Arg60 of the target is the most distinctive residue of this site: a positively charged side chain on a loop, flanked by two acidic residues, Glu58 and Glu62. The target is a YhcH/YjgK/YiaL family protein from Candidatus Colimorpha enterica. Around Arg60 lie the strand residues Asn47 to Asp52 and Thr91 to Asn94, the hydrophobic pair Ile99 and Phe101, and, further off, Met130, Lys142 and Val144. The binder is a minibinder of 91 residues. Everything reported here, structures and outcomes alike, is computed rather than measured: the rankings are in silico predictions that rest on how a model scores the interface.

Target sequence: MINDRISNSGKYNAVNADFAKVFAFLAGIDGSTALGRYDISDTAYVNVAEGDTVPRSEGRFEAHDIYADIQYMICGREVIDVCDAEGLCVTVDNPAGDIKFLAEPADYAQAYLGEGWFAVLFPGEAHRPMTAPDGIPMHVKKAVAKIKIN

Starting binder sequence: SKTIREKADIFKSKSREERVQMIKAVRPELTDAELEASVDEADKAIEAIAKQPKDVDENGDAALAFMSSKTKEAAFLISDAVKKYLELENQ

The two are predicted to dock like this:
Amino acid sequence: MINDRISNSGKYNAVNADFAKVFAFLAGIDGSTALGRYDISDTAYVNVAEGDTVPRSEGRFEAHDIYADIQYMICGREVIDVCDAEGLCVTVDNPAGDIKFLAEPADYAQAYLGEGWFAVLFPGEAHRPMTAPDGIPMHVKKAVAKIKIN
Amino acid sequence: SKTIREKADIFKSKSREERVQMIKAVRPELTDAELEASVDEADKAIEAIAKQPKDVDENGDAALAFMSSKTKEAAFLISDAVKKYLELENQ
Repeated sequence: MINDRISNSGKYNAVNADFAKVFAFLAGIDGSTALGRYDISDTAYVNVAEGDTVPRSEGRFEAHDIYADIQYMICGREVIDVCDAEGLCVTVDNPAGDIKFLAEPADYAQAYLGEGWFAVLFPGEAHRPMTAPDGIPMHVKKAVAKIKIN
Repeated sequence: SKTIREKADIFKSKSREERVQMIKAVRPELTDAELEASVDEADKAIEAIAKQPKDVDENGDAALAFMSSKTKEAAFLISDAVKKYLELENQ
């Protein structure tokens, strides 16, 4: 897992060719950017959307097998809880959607996303996004990039 | 194949009793109370998709990205239930 500011994204461009392209796109968007899907390459795309953060108890851990996530905060704040997916019980498995949901882990790390911050979540990293940092829901605008790794 | 928005529309078109049986067909191990709770959470997913205009979120993918993970889990349960329902109807 990576958690850093968009101004520091150049450190991670060598992960693969799509990372540099996605980071360049994310650095160029703001609160006026239209909601919807943006195709970056044949193997990478970005969804720009809005939603409300939730108390941690209303979240679920999820993981992906094919795509890595770059989750980027445009407006607002969230916490993303992160752990290894290995050894967790799968509660729902949807291979067509490249998503599985997982039972509560014993321990997890936290990635804090303020405006202009991102987290990279690789395949096999289970994550619970959209947690309100203070437990009080707030409206956010964010981008979720998908980059094919496998 | 059908988008999550299309599947949500099909599921929404069924009576509550039919929606319970559709989920039971893919999750036969669930109790009656768990089935009812799953339909309640599925209704939240349908409402979240419906709040996004089709011309902004044509397939429902952006709505999925920003649901709570609990509600998103129920959206994928709808997807499985509708897929099963359509397979059985085609026989």

The starting binder meets this surface mainly through its helix 5. Glu73 forms a salt bridge with target Arg60, Lys72 forms another with target Glu62, and Phe76 lies against target Asn94, Ile99 and Phe101. Helix 4 and the loops add Phe66, Val56 and Ser68. This design is the first template; each mutant is compared with the template of its moment, which a better-ranked mutant replaces.

Consider S69Y + E73Y, both on helix 5. In the template, Ser69 packs against target Gly59 and Arg60 and hydrogen-bonds to the backbone of Arg60 and to Glu62, while Glu73 pairs with Arg60, hydrogen-bonds to Thr91 and packs on Val92 and Phe101. Relative to the template, the predicted affinity of this mutant for the target is lowered. The model finds no dependable placement for it, so no new contacts can be read. Two neutral aromatic side chains probably cannot replace the charge pairing with Arg60, but the two substitutions are not separated here. The template stands.

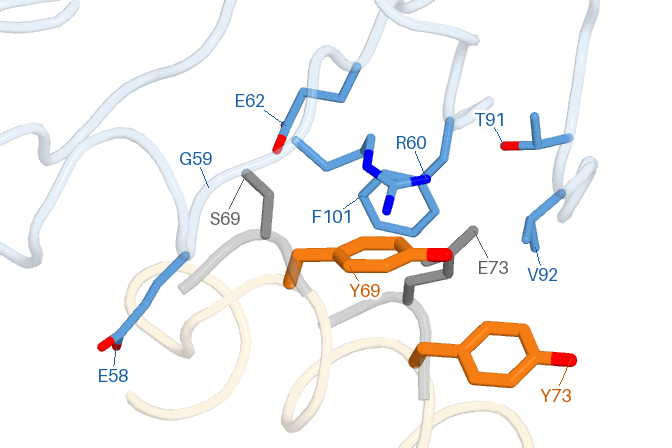
S69Y + E73Y in close-up, with the old side chains gray, the new ones orange and the target's residues, among them Arg60, Glu62 and Phe101, blue. In every panel, a dashed line is a polar contact in that particular model; the description keeps to bonds found in a majority of the models.

The next mutant carries A65L, on helix 4, where Ala65 has no steady contact with the target. In terms of predicted binding, A65L is neither a gain nor a loss relative to the template. Leu65 now packs on target Asn47 and Val144. The added hydrophobic contact is probably too modest to shift the ranking by itself. The template is unchanged.

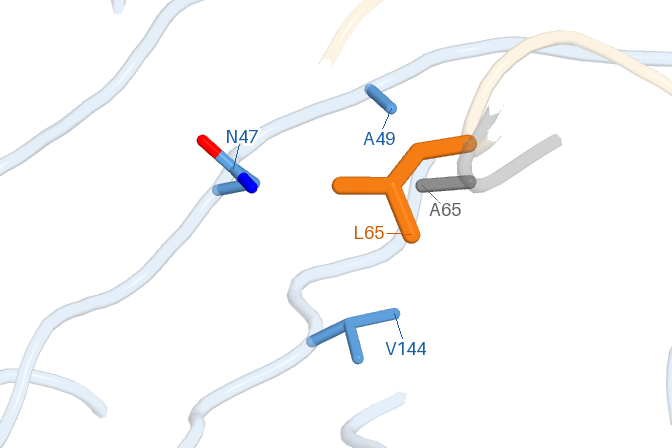
A65L in close-up, with target residues Asn47, Ala49 and Val144.

E73N returns to Glu73 and its salt bridge with Arg60, its hydrogen bond to Thr91 and its packing on Val92 and Phe101. On this prediction, E73N would make binding much weaker. Again no trustworthy pose emerges. Asparagine is polar but uncharged, so the likely cost is the salt bridge with Arg60. The template stays as it was.

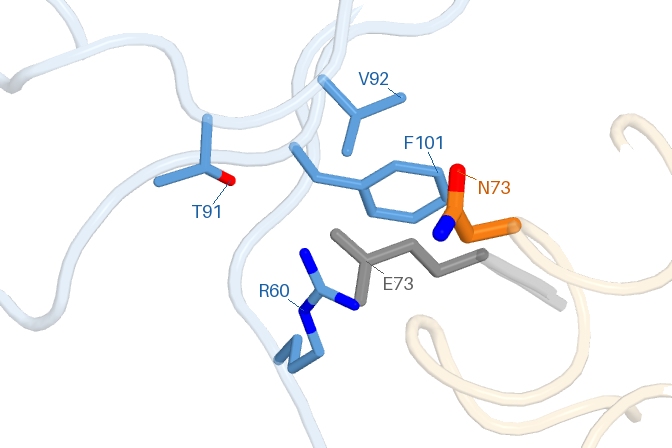
E73N in close-up, with target residues Arg60, Thr91, Val92 and Phe101.

Consider A65L + S69G. Ala65 still touches nothing steadily, and Ser69 has the contacts with Gly59, Arg60 and Glu62 already described. Relative to the template, the predicted affinity of this mutant is raised. Leu65 packs on target Asn47; Gly69 merely lies near Glu58, Gly59, Arg60 and Phe101; and the backbone of neighboring Lys70 now hydrogen-bonds to the backbone of Glu58. Since A65L alone makes no difference, the gain points to S69G, alone or in combination with Leu65. Perhaps the smaller residue lets the backbones come together. Both substitutions enter the template.

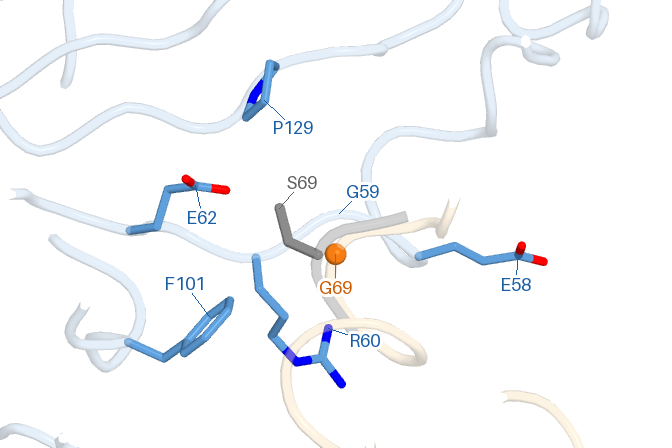
S69G, from the A65L + S69G mutant, in close-up, with target residues including Glu58, Arg60 and Glu62.

E73D exchanges one acid for another at the position that pairs with Arg60, hydrogen-bonds to Thr91 and packs on Val92 and Phe101. In terms of predicted binding, E73D is a long step backward from the template. The model offers no reliable pose. Aspartate keeps the negative charge but is shorter, which suggests that reach matters here as well as charge. The template is retained.

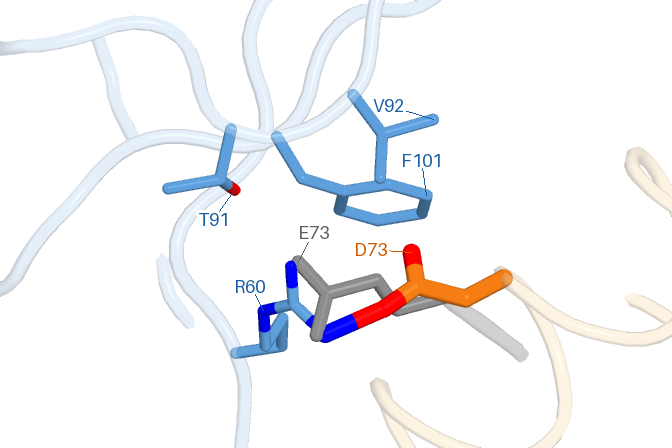
E73D in close-up, with target residues Arg60, Thr91, Val92 and Phe101.

F76M replaces the ring that packs on target Asn94, Ile99 and Phe101. On this prediction, F76M would make binding weaker. Met76 packs on the same three residues, so the listed contacts do not explain the result; the loss of an aromatic side chain is one possible cause. The template does not change.

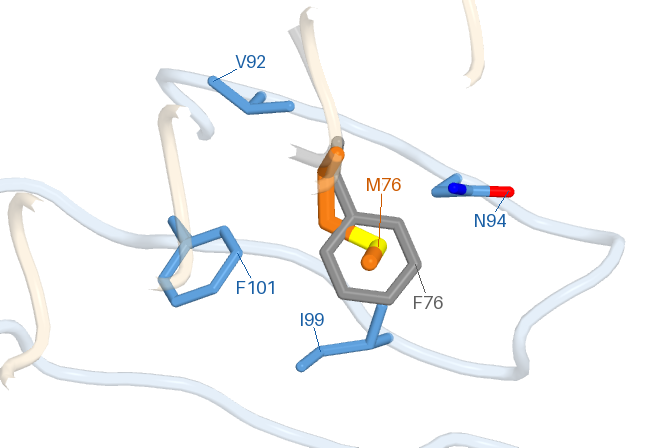
F76M in close-up, with target residues Val92, Asn94, Ile99 and Phe101.

Consider V56L, in a loop where Val56 of the present template has no steady contact with the target. Relative to the template, the predicted affinity is neither raised nor lowered. Leu56 packs on target Gly36, and binder Ser68 packs on Val54, but binder Glu41 comes close to target Glu58, a residue of like charge. These small changes may offset one another. Val56 remains.

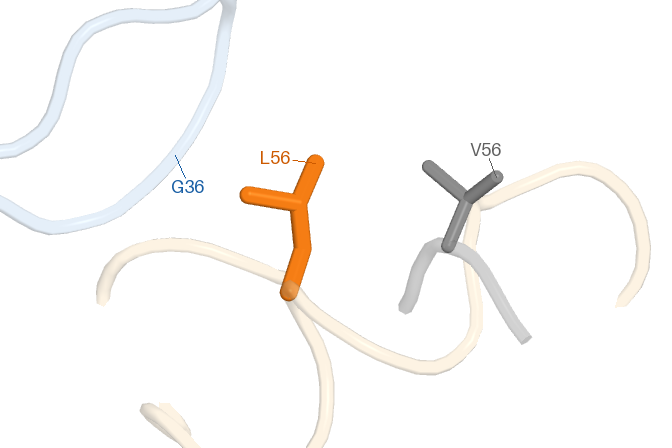
V56L in close-up, with the old binder laid onto the new pose and target residue Gly36 drawn.

K70Q removes a positive charge next to Arg60. Lys70 packs on target Glu58 and Arg60, and its backbone hydrogen-bonds to that of Glu58. In terms of predicted binding, K70Q is neither a gain nor a loss relative to the template. Gln70 preserves every one of these contacts, which suggests that the lysine's charge contributes little. Lys70 stays in the template.

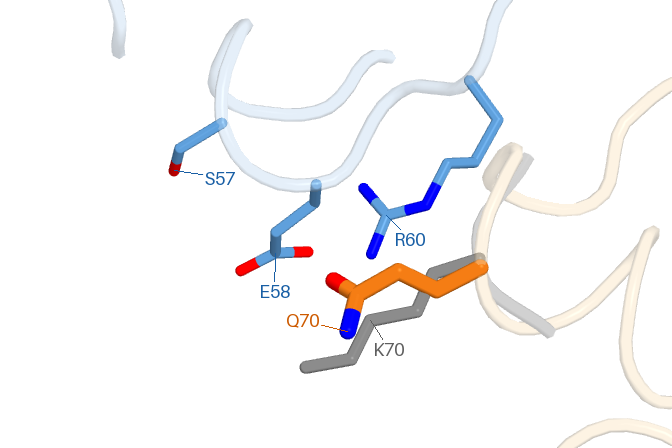
K70Q in close-up, with target residues Ser57, Glu58 and Arg60.

D80N lies further along helix 5, where Asp80 comes only loosely near target Val92, Asp93 and Asn94. On this prediction, D80N would make binding much stronger. The Asn80 side chain hydrogen-bonds to the backbone of Asp93 and to Asn94, and the backbone of Gly69 gains a hydrogen bond with that of Glu58. A likely reason is that the neutral amide removes a negative charge from beside Asp93. D80N joins the template.

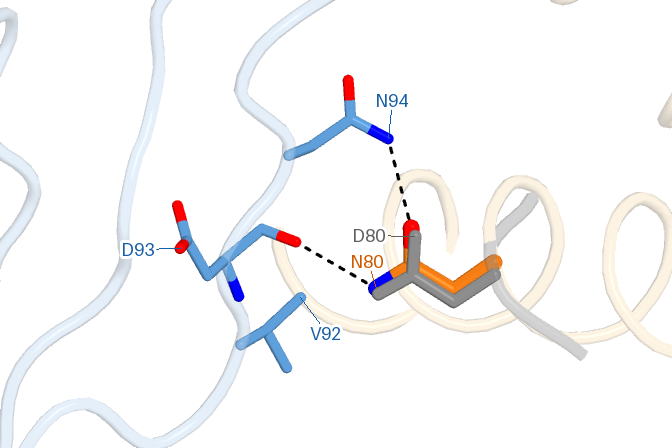
D80N in close-up, with target residues Val92, Asp93 and Asn94.

Consider R27Q + N80R. Arg27, in a loop, sits loosely near target Thr91 and Val92, and Asn80 makes the two hydrogen bonds just described. Relative to the template, the predicted affinity is greatly lowered. Neither Gln27 nor Arg80 has a steady contact with the target, and the backbone bond between Gly69 and Glu58 is lost. The missing hydrogen bonds of Asn80 are a plausible cause, though the share of R27Q is unknown. The template is kept.

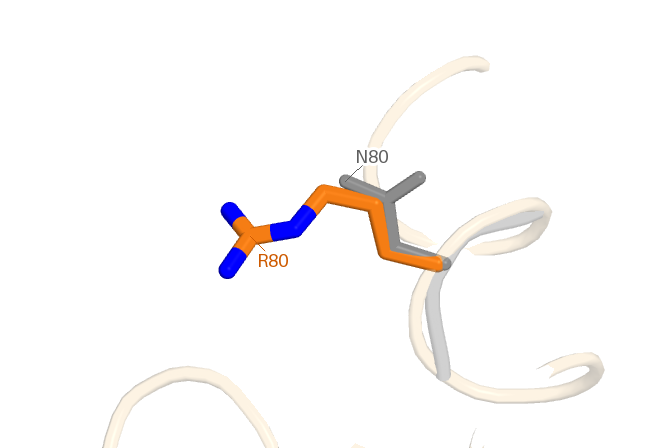
N80R, from the R27Q + N80R mutant, in close-up, with the old binder laid onto the new pose and no target residue near enough to be drawn.

F66G strips the side chain from a helix 4 position where Phe66 packs on target Ala49, Lys142 and Val144. In terms of predicted binding, F66G is an improvement over the template. Gly66 has only loose proximity to Glu50, Gly51, Asp52 and Met130. The contacts do not explain why giving up this packing helps; the large ring may simply fit poorly here. Gly66 enters the template.

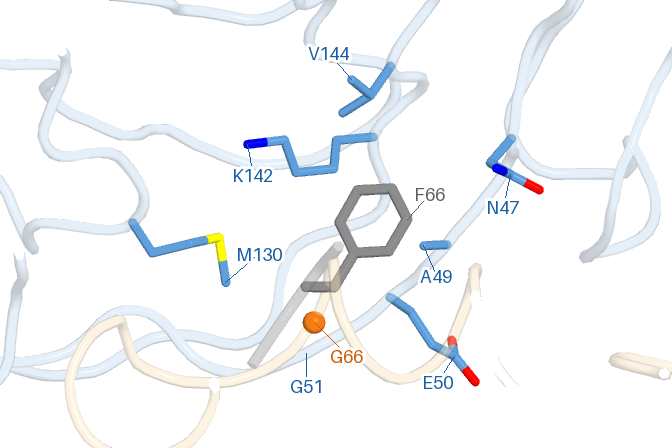
F66G in close-up, with target residues including Ala49, Met130, Lys142 and Val144.

F76Y + N80D changes two helix 5 positions: Phe76, packed on target Asn94, Ile99 and Phe101, and Asn80, hydrogen-bonded to Asn94 and the backbone of Asp93. On this prediction, F76Y + N80D would make binding much weaker. Tyr76 packs on the same residues as Phe76, while Asp80 loses both hydrogen bonds. Because D80N gave a large predicted gain, its reversal probably accounts for much of the loss; the effect of Tyr76 remains unresolved. The template is unaltered.

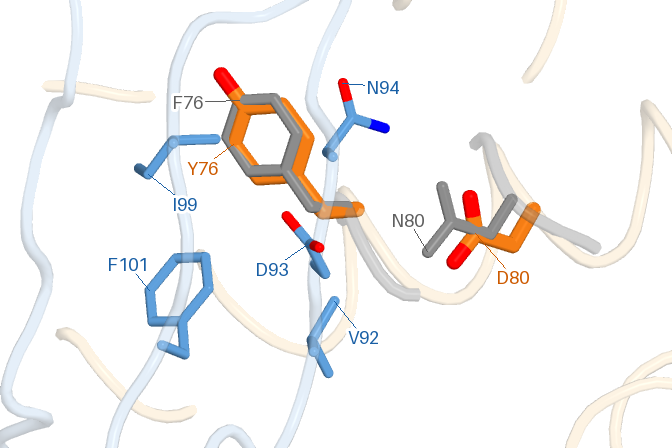
F76Y + N80D in close-up, with target residues Val92, Asp93, Asn94, Ile99 and Phe101.

Consider G69S + K70R. The backbones of Gly69 and Lys70 both hydrogen-bond to that of target Glu58, and Lys70 packs on Arg60. Relative to the template, the predicted affinity is greatly lowered. The Ser69 side chain hydrogen-bonds to the backbone of Arg60, and Arg70 packs on Glu58 and Arg60, but both backbone bonds to Glu58 disappear and Leu65 no longer packs on Ala49. Arg70 also brings positive charge close to Arg60, a possible penalty, though the two substitutions cannot be told apart. The template holds.

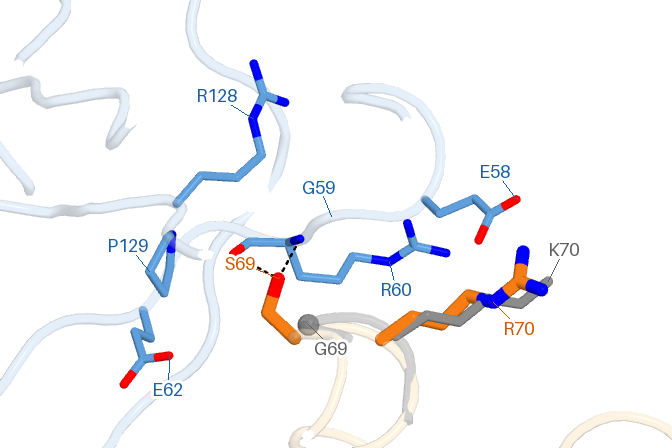
G69S + K70R in close-up, with target residues including Glu58, Arg60 and Glu62.

E73L puts a hydrophobic side chain where Glu73 pairs with Arg60, hydrogen-bonds to Thr91 and packs on Arg60, Val92 and Phe101. In terms of predicted binding, E73L is a large step backward from the template. Leu73 packs on the same three residues but has neither the salt bridge nor the hydrogen bond, and the backbone bond between Gly69 and Glu58 goes too. Packing without charge therefore seems insufficient. Glu73 remains.

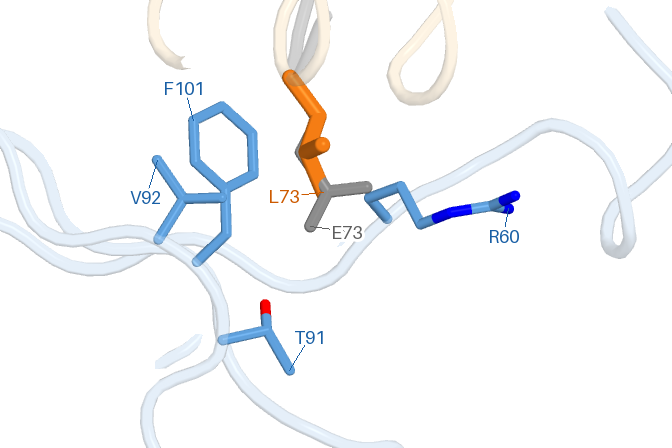
E73L in close-up, with target residues Arg60, Thr91, Val92 and Phe101.

K72Y replaces the lysine that forms a salt bridge with target Glu62 and packs on Phe101. On this prediction, K72Y would make binding weaker. Tyr72 packs on Glu62, Ile99 and Phe101, and Arg27 and Leu77 gain packing on Thr91 and Val92. Against this, Val56 loses Leu35, Leu65 loses Val144, and Ser68 trades Val54 for Met130. The lost charge pair with Glu62 is a likely contributor. Lys72 is retained.

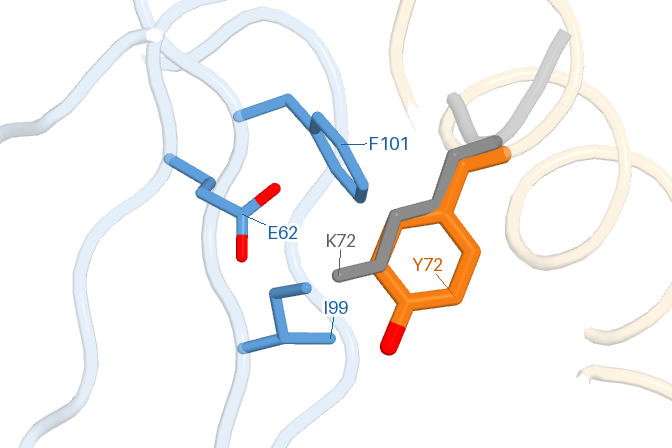
K72Y in close-up, with target residues Glu62, Ile99 and Phe101.

Consider L65K, at the helix 4 position where Leu65 packs on target Asn47, Ala49 and Val144. Relative to the template, the predicted affinity is greatly lowered. The binder shifts on the target: Lys65 still packs on Asn47 and Ala49 but not Val144, and binder Asp61 forms a salt bridge with Lys146. Ser68 moves from Val54 to Met130, while Val56 loses Leu35 and Gly69 its backbone bond with Glu58. A charged side chain probably suits the neighborhood of Val144 poorly. The template keeps Leu65.

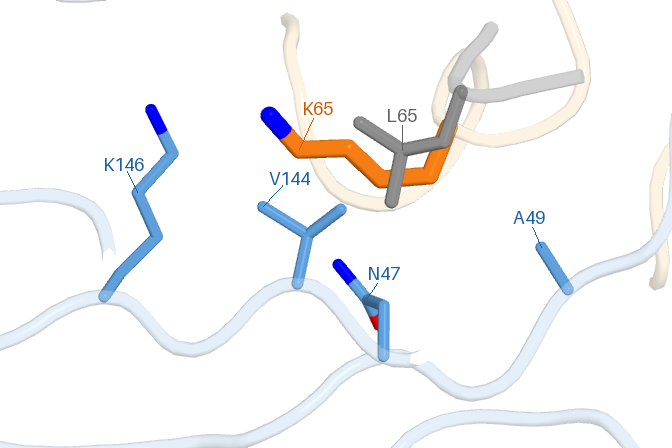
L65K in close-up, with target residues Asn47, Ala49, Val144 and Lys146.

The best design overall is thus the template that carries A65L, S69G, D80N and F66G, predicted to bind far better than the starting binder.

Best binder sequence: SKTIREKADIFKSKSREERVQMIKAVRPELTDAELEASVDEADKAIEAIAKQPKDVDENGDAALLGMSGKTKEAAFLISNAVKKYLELENQ

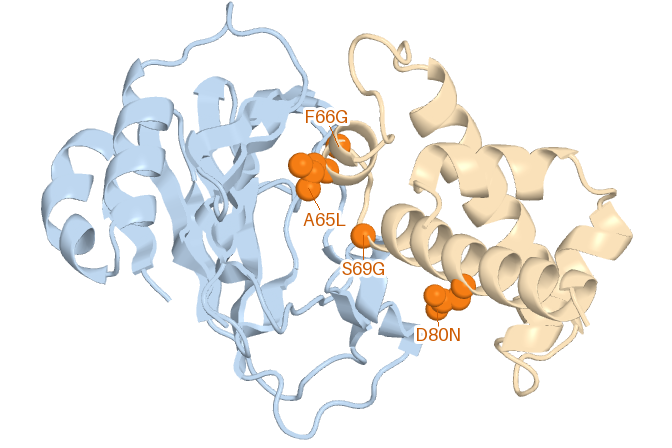
The whole complex of the best design, with the target pale blue, the binder pale orange and the side chains that differ from the start shown as orange spheres.

What this target wants from a binder, as far as the predictions go, is a helix that answers its charges precisely. Position 73 matters most clearly: they favor glutamate, which reaches Arg60 and Thr91, while asparagine, aspartate and leucine all rank far worse. Position 80 favors asparagine, which bonds to Asp93 and Asn94; aspartate is disfavored there and arginine probably so, although it was tried only together with R27Q. Position 72 favors lysine, opposite Glu62, over tyrosine. Position 76 favors phenylalanine over methionine against Ile99 and Phe101, with tyrosine unresolved.

Elsewhere, size and backbone access seem to count. Glycine appears favorable at position 69, near Glu58, though each substitution tried there came with another. Position 70 accepts lysine or glutamine equally, and position 56 valine or leucine. Position 65 favors a hydrophobic leucine over lysine, although leucine alone brought no gain over alanine in the starting binder. Position 66 favors glycine over phenylalanine, for reasons the contacts leave open. The predictions thus advise against breaking the charge pairs with Arg60 and Glu62, placing negative charge beside Asp93, or setting a charged side chain against Val144.